# Talking Through a Binder Design: N-Acetyltransferase Family Protein from Symbiobacterium

Our target today is an N-acetyltransferase family protein from Symbiobacterium.

Target sequence: MVRVRAYRPAELPLVLARGVASARDQLVGRERPHACGGALERQFHEMYRLVLSVPDSALLVAELAGPPPPGAPDGALAGHVLLLPQGNPFTGAPEVVVMDIWVHPALRGRGIGTRLLAAAEAHARRIGARGLVAQIALHNGASLALFRRSGFVQERVVVGKGW

Starting binder, our first baseline: MLNKNQIEYVAKVIAKIASEWAREEGRKARFSEVLAKAREYFSMFGVYVEEEELERIVRKVYKEVQ

Folding the sequences together gives this model.
Amino acid sequence: MVRVRAYRPAELPLVLARGVASARDQLVGRERPHACGGALERQFHEMYRLVLSVPDSALLVAELAGPPPPGAPDGALAGHVLLLPQGNPFTGAPEVVVMDIWVHPALRGRGIGTRLLAAAEAHARRIGARGLVAQIALHNGASLALFRRSGFVQERVVVGKGW
Amino acid sequence: MLNKNQIEYVAKVIAKIASEWAREEGRKARFSEVLAKAREYFSMFGVYVEEEELERIVRKVYKEVQ
């Protein structure tokens, strides 16, 4: 069982390390050449720091309520979600973007992602946003399934061309 | 939606990060580098700042950080 709460600043290094590892696996083909030599870690850390400087942004963590099960991560954190308030690019209506969501692989299938998204929605409602949005890599079947189960619908596609 | 003070604060964080990375490379961050990052991130955050005003804000915070 987990409790979702705001992160503590001392927890940020762990969140970043987990997020960088996961983000590497979620890159699309044209992005991968630009992620070499520590560039992904640098960009990922920069993005987190900047998002957290935005008023009403949030980094929420899923804290284990009891002793961690075997194979659980060091410490009590089972996952996290990073939230950025913004205006809808077409209407200006207030929304929140799920910039990053992560659940420890050993703890998946236990409803933790659902709990994180429920907390994200609660945060979005609290700050007056009218929607919650995310972009998900097409090969990320686990995230696609999580968001669909949580009531999200696919609305737009993002298309890319590299050279 | 960010007000002017919040925009300036976020721009200052951008300038600080750029300065830190440049120092790791043994150099000082360039103004053009900070301005380009500010333009990129404000676009990502959906914050619209007129270009002349953006440059003014970034120049102010760049001087404060350098």

Everything I say about structure or binding is a computed estimate, and only experiments could confirm it.

## 1. F to L at position 45

We start on the binder's second helix. F45 sits among greasy target residues: L50 and V51 on a helix, V54 on a loop, L84 on a strand. This change swaps the aromatic ring for a smaller, still greasy side chain.

Quick pass on F to L at position 45: it seems binding-neutral, as predicted affinities go. The baseline stays as it was.

In the model, L45 still reaches V54 and L84 but gives up L50 and V51. Perhaps staying greasy makes up for the lost size.

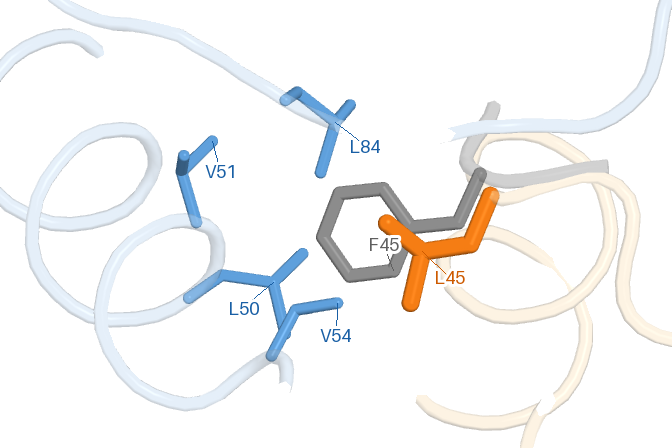
F to L at position 45, old side chain in gray and new one in orange, with target residues L50, V51, V54 and L84 in blue. These views use one predicted model apiece and draw its polar contacts as dashes; some don't hold up in repeat predictions, and the text doesn't count them.

## 2. E to R at position 25

Now the binder's first helix. E25 is negative and forms a salt bridge with the target's positive R42. The change puts a positive charge there instead.

It would seem that E to R at position 25 leaves predicted affinity for the target where it was. The baseline holds.

R25 now places like charge close to R42, which we'd expect to cost something. That it doesn't suggests the original salt bridge was adding little.

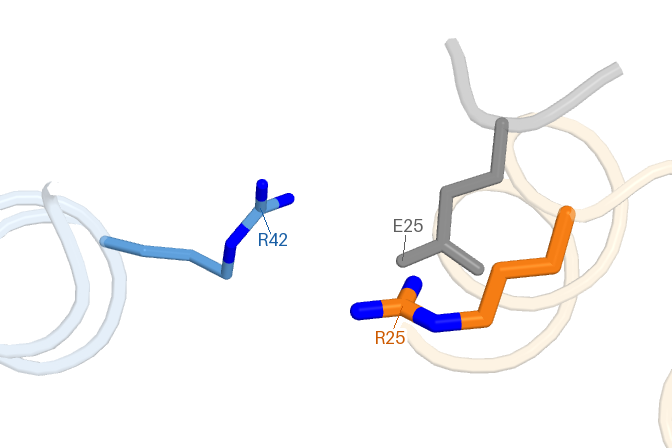
E to R at position 25, shown with target residue R42.

## 3. V to W at position 10

V10, also on the first helix, only grazes the target's L50, S53 and V54. There seems to be room for more contact, and this change offers the bulkiest side chain available.

V to W at position 10, predicted call: far worse. The baseline is kept.

The model doesn't settle on a trustworthy placement, so there are no new contacts to read. A likely reason is size: tryptophan may simply be too big for the space between helix and target.

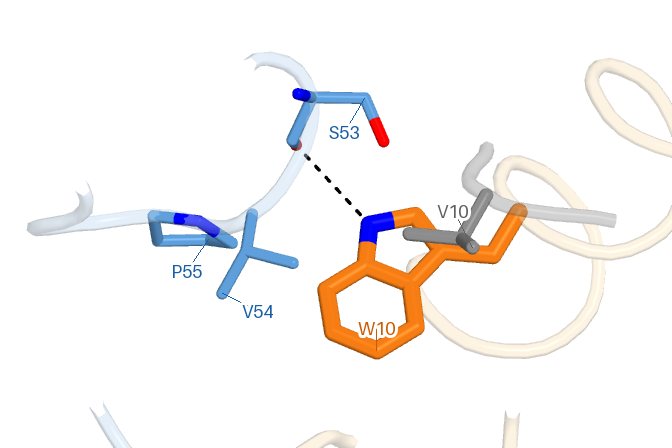
V to W at position 10, shown with target residues S53, V54 and P55.

## 4. W to Y at position 21

Further along that helix, W21 lies against the target's R42. Tyrosine is smaller than tryptophan but still aromatic.

Quick pass on W to Y at position 21: it seems binding-neutral in the predictions. We carry on with the same baseline.

Y21 keeps the contact with R42. The inference is that an aromatic ring is enough here, and that tryptophan's extra size isn't essential.

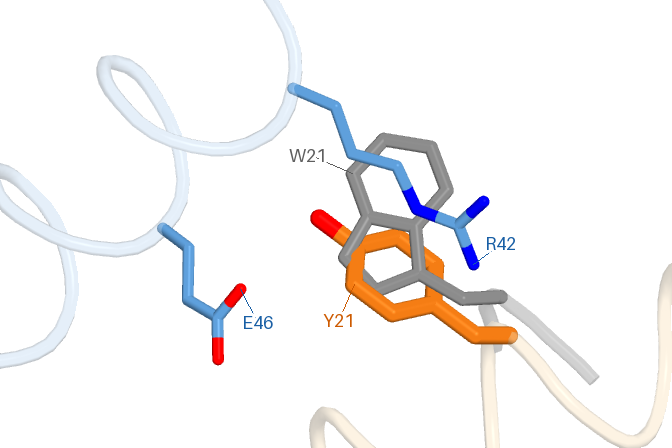
W to Y at position 21, shown with target residues R42 and E46.

## 5. E to K at position 25

Back to position 25 on the binder, where the baseline still has E25 in its salt bridge with the target's R42. This time the replacement is lysine, again positive.

It would seem that E to K at position 25 leaves predicted affinity where it was. No change to the baseline.

K25 has no lasting contact with the target at all. With arginine and lysine both tolerated, the salt bridge from position 25 looks dispensable, probably because a charge pair at this spot earns little overall.

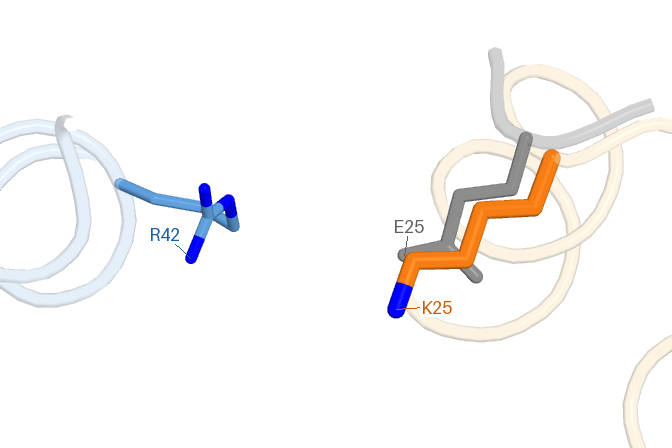
E to K at position 25, shown with target residue R42.

## 6. E to S at position 20

Another acid on the first helix: E20 forms a salt bridge with the target's R49. Serine is short and uncharged. If position 25 could spare its charge, can position 20?

E to S at position 20, predicted call: worse. The baseline remains.

No dependable arrangement comes out of the model, so we can't list new contacts. The likely reason is the missing negative charge, which leaves R49 without its partner.

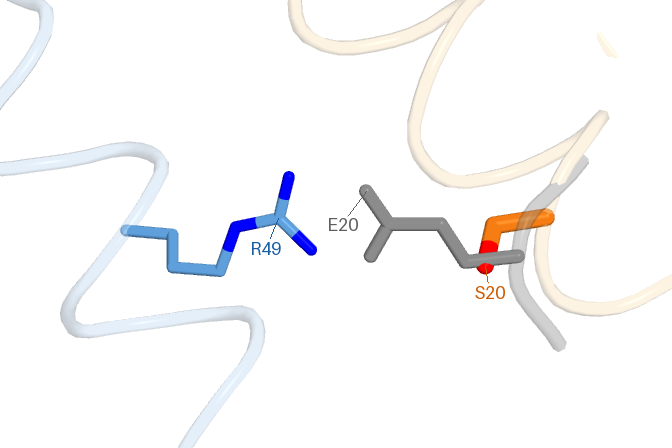
E to S at position 20, shown with target residue R49.

## 7. F to Y at position 45

We return to the second helix, where the baseline's F45 touches the target's L50, V51, V54 and L84. Tyrosine has nearly the same shape as phenylalanine, plus one hydroxyl group.

Quick pass on F to Y at position 45: it seems to hurt predicted binding. We leave the baseline alone.

The model is unsure how this variant would sit. Leucine was tolerated here and tyrosine isn't, so the probable problem is polarity: a hydroxyl has poor company among those greasy residues.

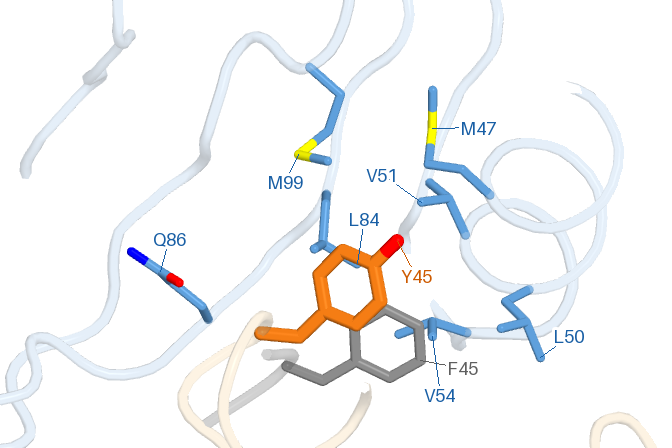
F to Y at position 45, shown with target residues including L50, V51, V54 and L84.

## 8. K to I at position 37

K37 stands near the start of the binder's second helix, resting on the target's E46 and forming a salt bridge with it. Isoleucine is greasy and carries no charge.

It would seem that K to I at position 37 leaves predicted affinity for the target far lower. The baseline survives.

Again the prediction offers no placement worth trusting. The plain inference is that a greasy side chain can't answer the negative charge of E46.

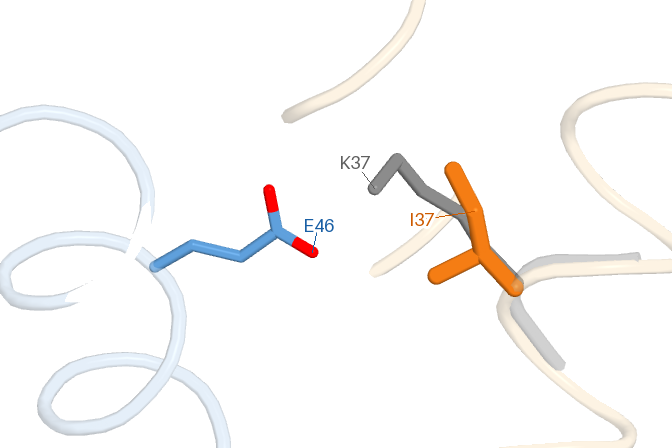
K to I at position 37, with the variant laid onto the earlier design's pose, beside target residue E46.

## 9. E to L at position 20

Position 20 once more. The baseline's E20 pairs with the target's R49. Serine was small; leucine is closer to glutamate in bulk, but it is greasy and uncharged.

E to L at position 20, predicted call: worse. The baseline stands.

This variant isn't placed with confidence either. Restoring bulk doesn't rescue the position, which fits the idea that R49 wants a negative charge opposite it.

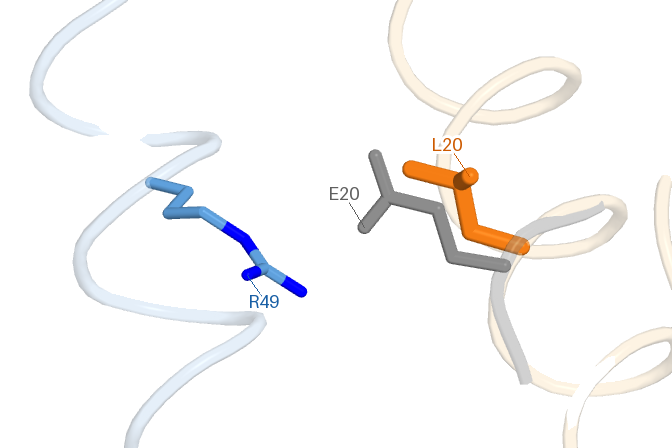
E to L at position 20, shown with target residue R49.

## 10. K to H at position 37

Here is a second substitute for K37, the residue that pairs with the target's E46. Histidine is polar and can sometimes carry a positive charge.

Quick pass on K to H at position 37: it seems binding-neutral by prediction. The baseline is retained.

The surprise is in the pose, which is a different one. H37 now lies against the target's A65, and its side chain hydrogen-bonds to the backbone of the target's M1. Because the binder has shifted, this tells us little about histidine next to E46.

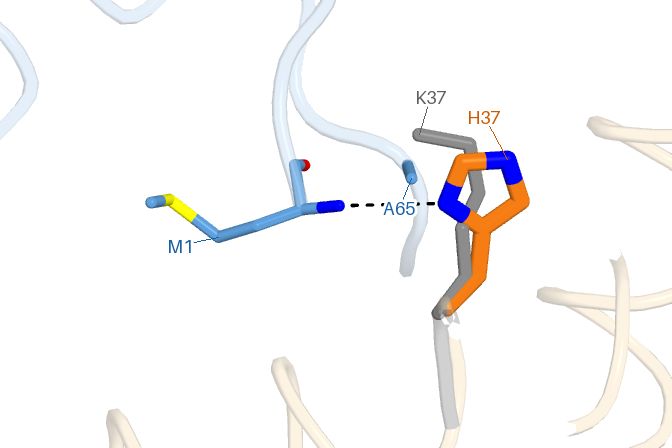
K to H at position 37, with the old binder laid onto the new pose, and target residues M1 and A65.

## 11. V to I at position 10

We revisit position 10, where V10 only grazes the target's L50, S53 and V54, and where tryptophan was tried before. Isoleucine is a much smaller step up: one extra carbon.

It would seem that V to I at position 10 leaves predicted affinity higher. I10 is carried forward into a new baseline.

I10 now makes proper contact with S53 and V54. The likely reason is modest size, a little more greasy surface without tryptophan's bulk.

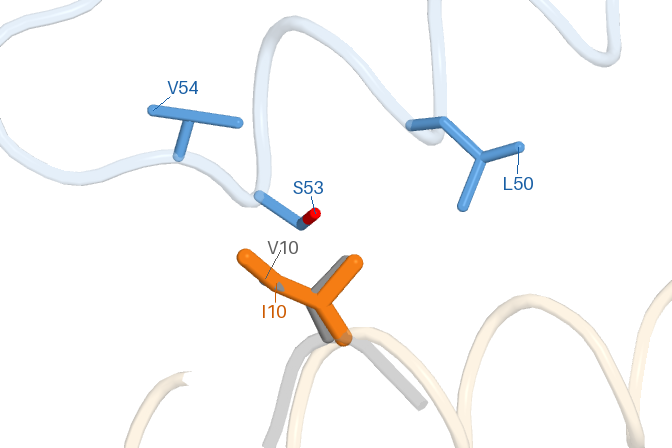
V to I at position 10, shown with target residues L50, S53 and V54.

## 12. L to M at position 2

Next, the loop ahead of the binder's first helix. L2 leans on the target's P55. Methionine is also greasy, but longer and more flexible.

L to M at position 2, predicted call: better. M2 joins I10 in the baseline.

M2 touches V54 as well as P55. A longer side chain reaching more of this greasy patch is a reasonable explanation.

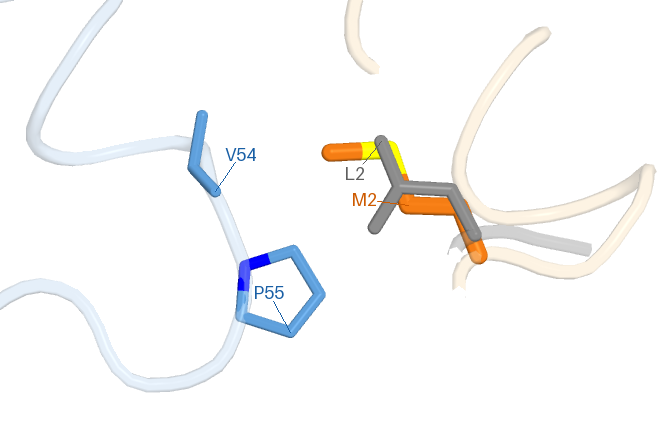
L to M at position 2, shown with target residues V54 and P55.

## 13. V to T at position 13, F to L at position 45, E to L at position 53

Three changes arrive together. V13, on the first helix, touches the target's L50. F45, on the second, touches L50, V51, V54 and L84. E53, on the third, has no steady contact with the target.

Quick pass on the trio: it seems to help predicted binding. All three are carried forward.

T13 now meets S53. L45 keeps V54 and L84, and its backbone hydrogen-bonds with the backbone of the target's G87. Nearby, the binder's Y41 swaps a hydrogen bond to Q43 for one from its side chain to the backbone of L50. L53 still touches nothing on the target.

Which change deserves the credit? We can't say. F to L at position 45 was neutral alone, but in an earlier baseline, and the other two were never tested separately.

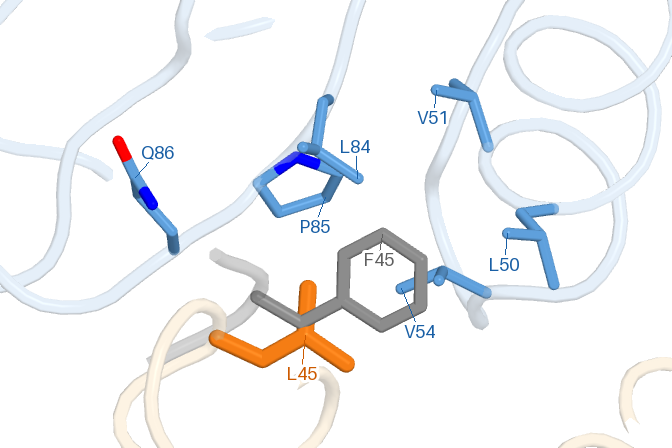
The F to L change at position 45, shown with target residues L50, V51, V54, L84, P85 and Q86.

## 14. I to G at position 17

I17 is midway along the first helix, touching the target's E46, R49 and L50. Glycine has no side chain beyond a hydrogen.

It would seem that I to G at position 17 leaves predicted affinity far lower. The baseline keeps I17.

The model can't place this variant reliably. Most simply, the greasy side chain that covered three target residues is gone.

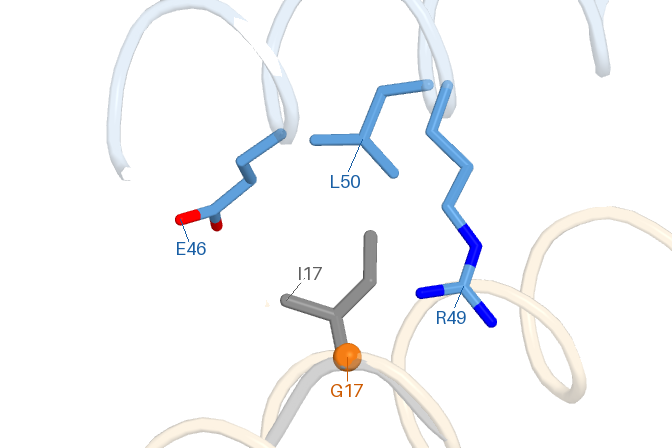
I to G at position 17, with the variant laid onto the earlier design's pose, beside target residues E46, R49 and L50.

## 15. W to E at position 21

Back to W21, which lies against the target's R42. Tyrosine was tolerated here. Glutamate gives up the ring but offers a negative charge to a positive residue, so it's a fair contest.

W to E at position 21, predicted call: far worse. W21 stays in the baseline.

No pose emerges that we could rely on. Set beside the tyrosine result, this suggests that the aromatic surface matters here, and that charge is no substitute for it.

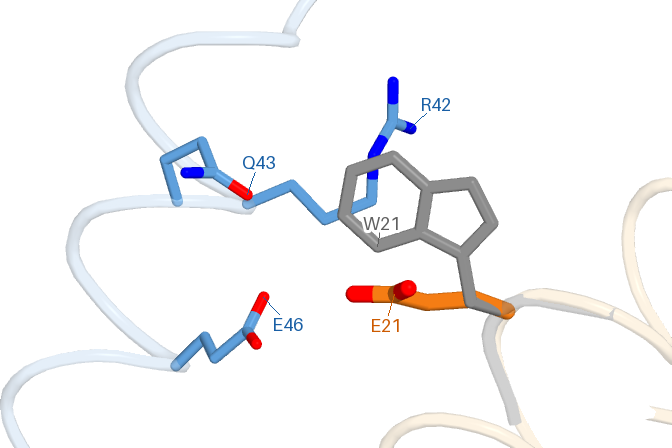
W to E at position 21, with the variant laid onto the earlier design's pose, beside target residues R42, Q43 and E46.

## 16. M to Y at position 2

We're on the leading loop again. In the current baseline, M2 touches only the target's P55. Tyrosine brings an aromatic ring.

Quick pass on M to Y at position 2: it seems to help predicted binding. Y2 goes into the baseline.

Y2 meets both V54 and P55. Aromatic rings generally sit well against proline, which may be the reason.

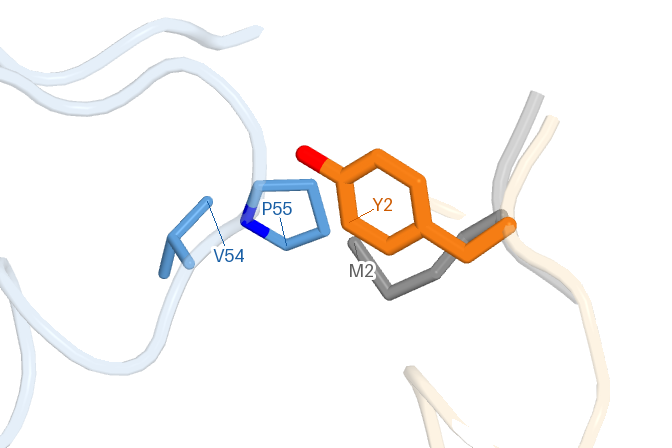
M to Y at position 2, shown with target residues V54 and P55.

## 17. K to E at position 4

K4 is near the start of the first helix and has no steady contact with the target. The change reverses its charge.

It would seem that K to E at position 4 leaves predicted affinity where it was. The baseline is unchanged.

E4 doesn't touch the target either, so a neutral result is unsurprising. The binder's W21 does lose a contact with the target's E46, and nothing at position 4 explains that.

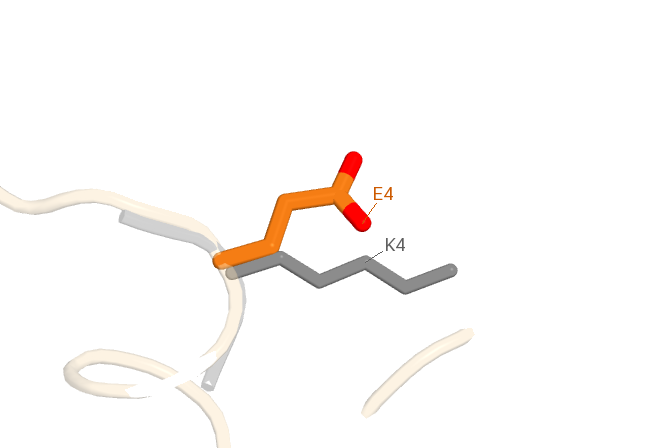
K to E at position 4, where no target residue is close enough to be drawn.

## 18. K to E at position 16

K16, on the same helix, comes only marginally near the target's R49. Here too the charge flips, this time from like to opposite.

K to E at position 16, predicted call: no difference. The baseline keeps K16.

E16 is just as marginal. Presumably the contact is too slight for the sign of the charge to count, quite unlike E20, which forms a salt bridge with the same R49.

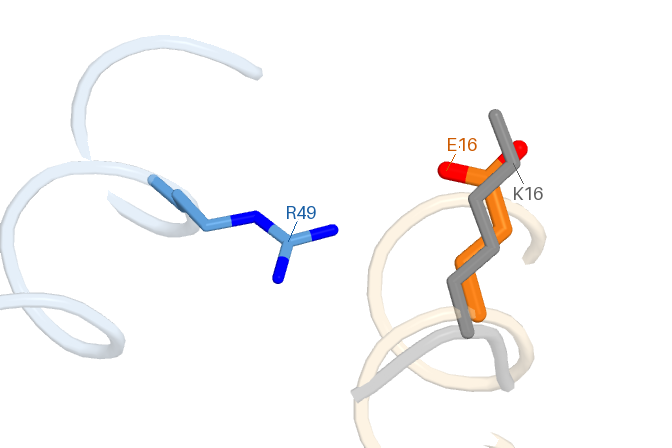
K to E at position 16, shown with target residue R49.

## 19. M to F at position 44

Last, the second helix. M44 rests on the target's L84, and its backbone hydrogen-bonds to Q86. Phenylalanine is also greasy, but aromatic and more rigid.

Quick pass on M to F at position 44: it seems to help predicted binding. F44 enters the baseline.

The listed contacts are the same as before: L84, plus the backbone hydrogen bond to Q86. So they don't explain the gain directly; a ring covering L84 more fully is one possibility.

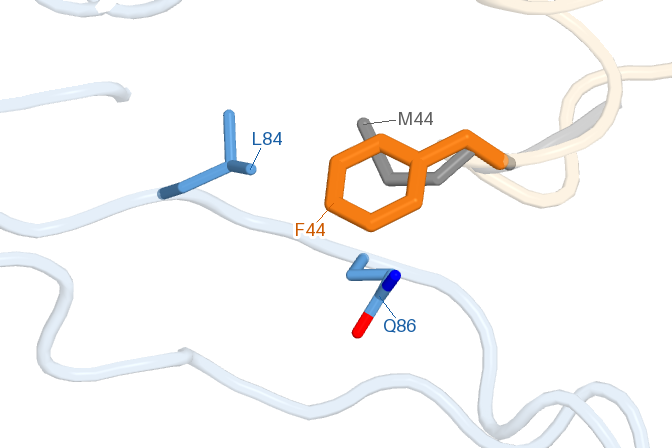
M to F at position 44, shown with target residues L84 and Q86.

## Where we end up

That last baseline is the overall best, predicted to bind far better than the starting design. It carries Y2, I10, T13, F44, L45 and L53.

Final binder: MYNKNQIEYIAKTIAKIASEWAREEGRKARFSEVLAKAREYFSFLGVYVEEELLERIVRKVYKEVQ

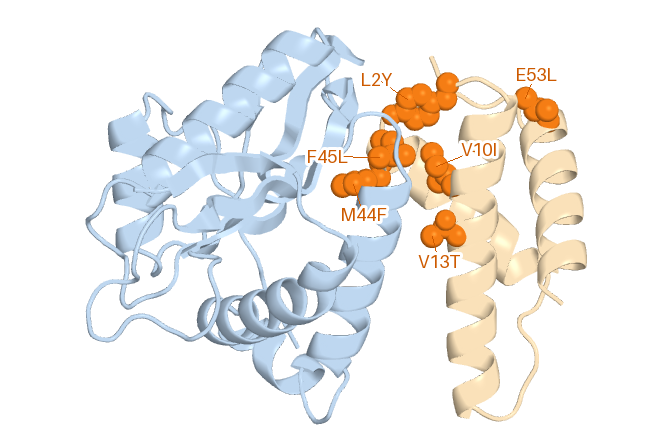
The whole final complex, target in pale blue and binder in pale orange, with the side chains that differ from the start as orange spheres.

## What this target wants from a binder

The predictions favor a greasy first helix and leading loop against the target's L50, S53, V54 and P55. Position 2 improves from leucine to methionine to tyrosine. Position 10 wants isoleucine, while tryptophan is too much. Position 17 needs a real side chain, and isoleucine serves.

Around the target's arginines, be selective. Keep a negative charge at position 20, facing R49, and an aromatic residue at position 21, against R42. Don't spend effort on the charge at position 25, which looks optional.

On the second helix, keep position 45 greasy: phenylalanine and leucine both work, tyrosine doesn't. Phenylalanine is favored at position 44, against L84. Avoid a greasy residue at position 37, near E46; lysine is the safer choice, since histidine came with a different pose.

Threonine at 13 and leucine at 53 come with a doubt attached, because they were only tested together with L45. And at positions 4 and 16, where contact is slight or absent, flipping the charge is predicted to change little.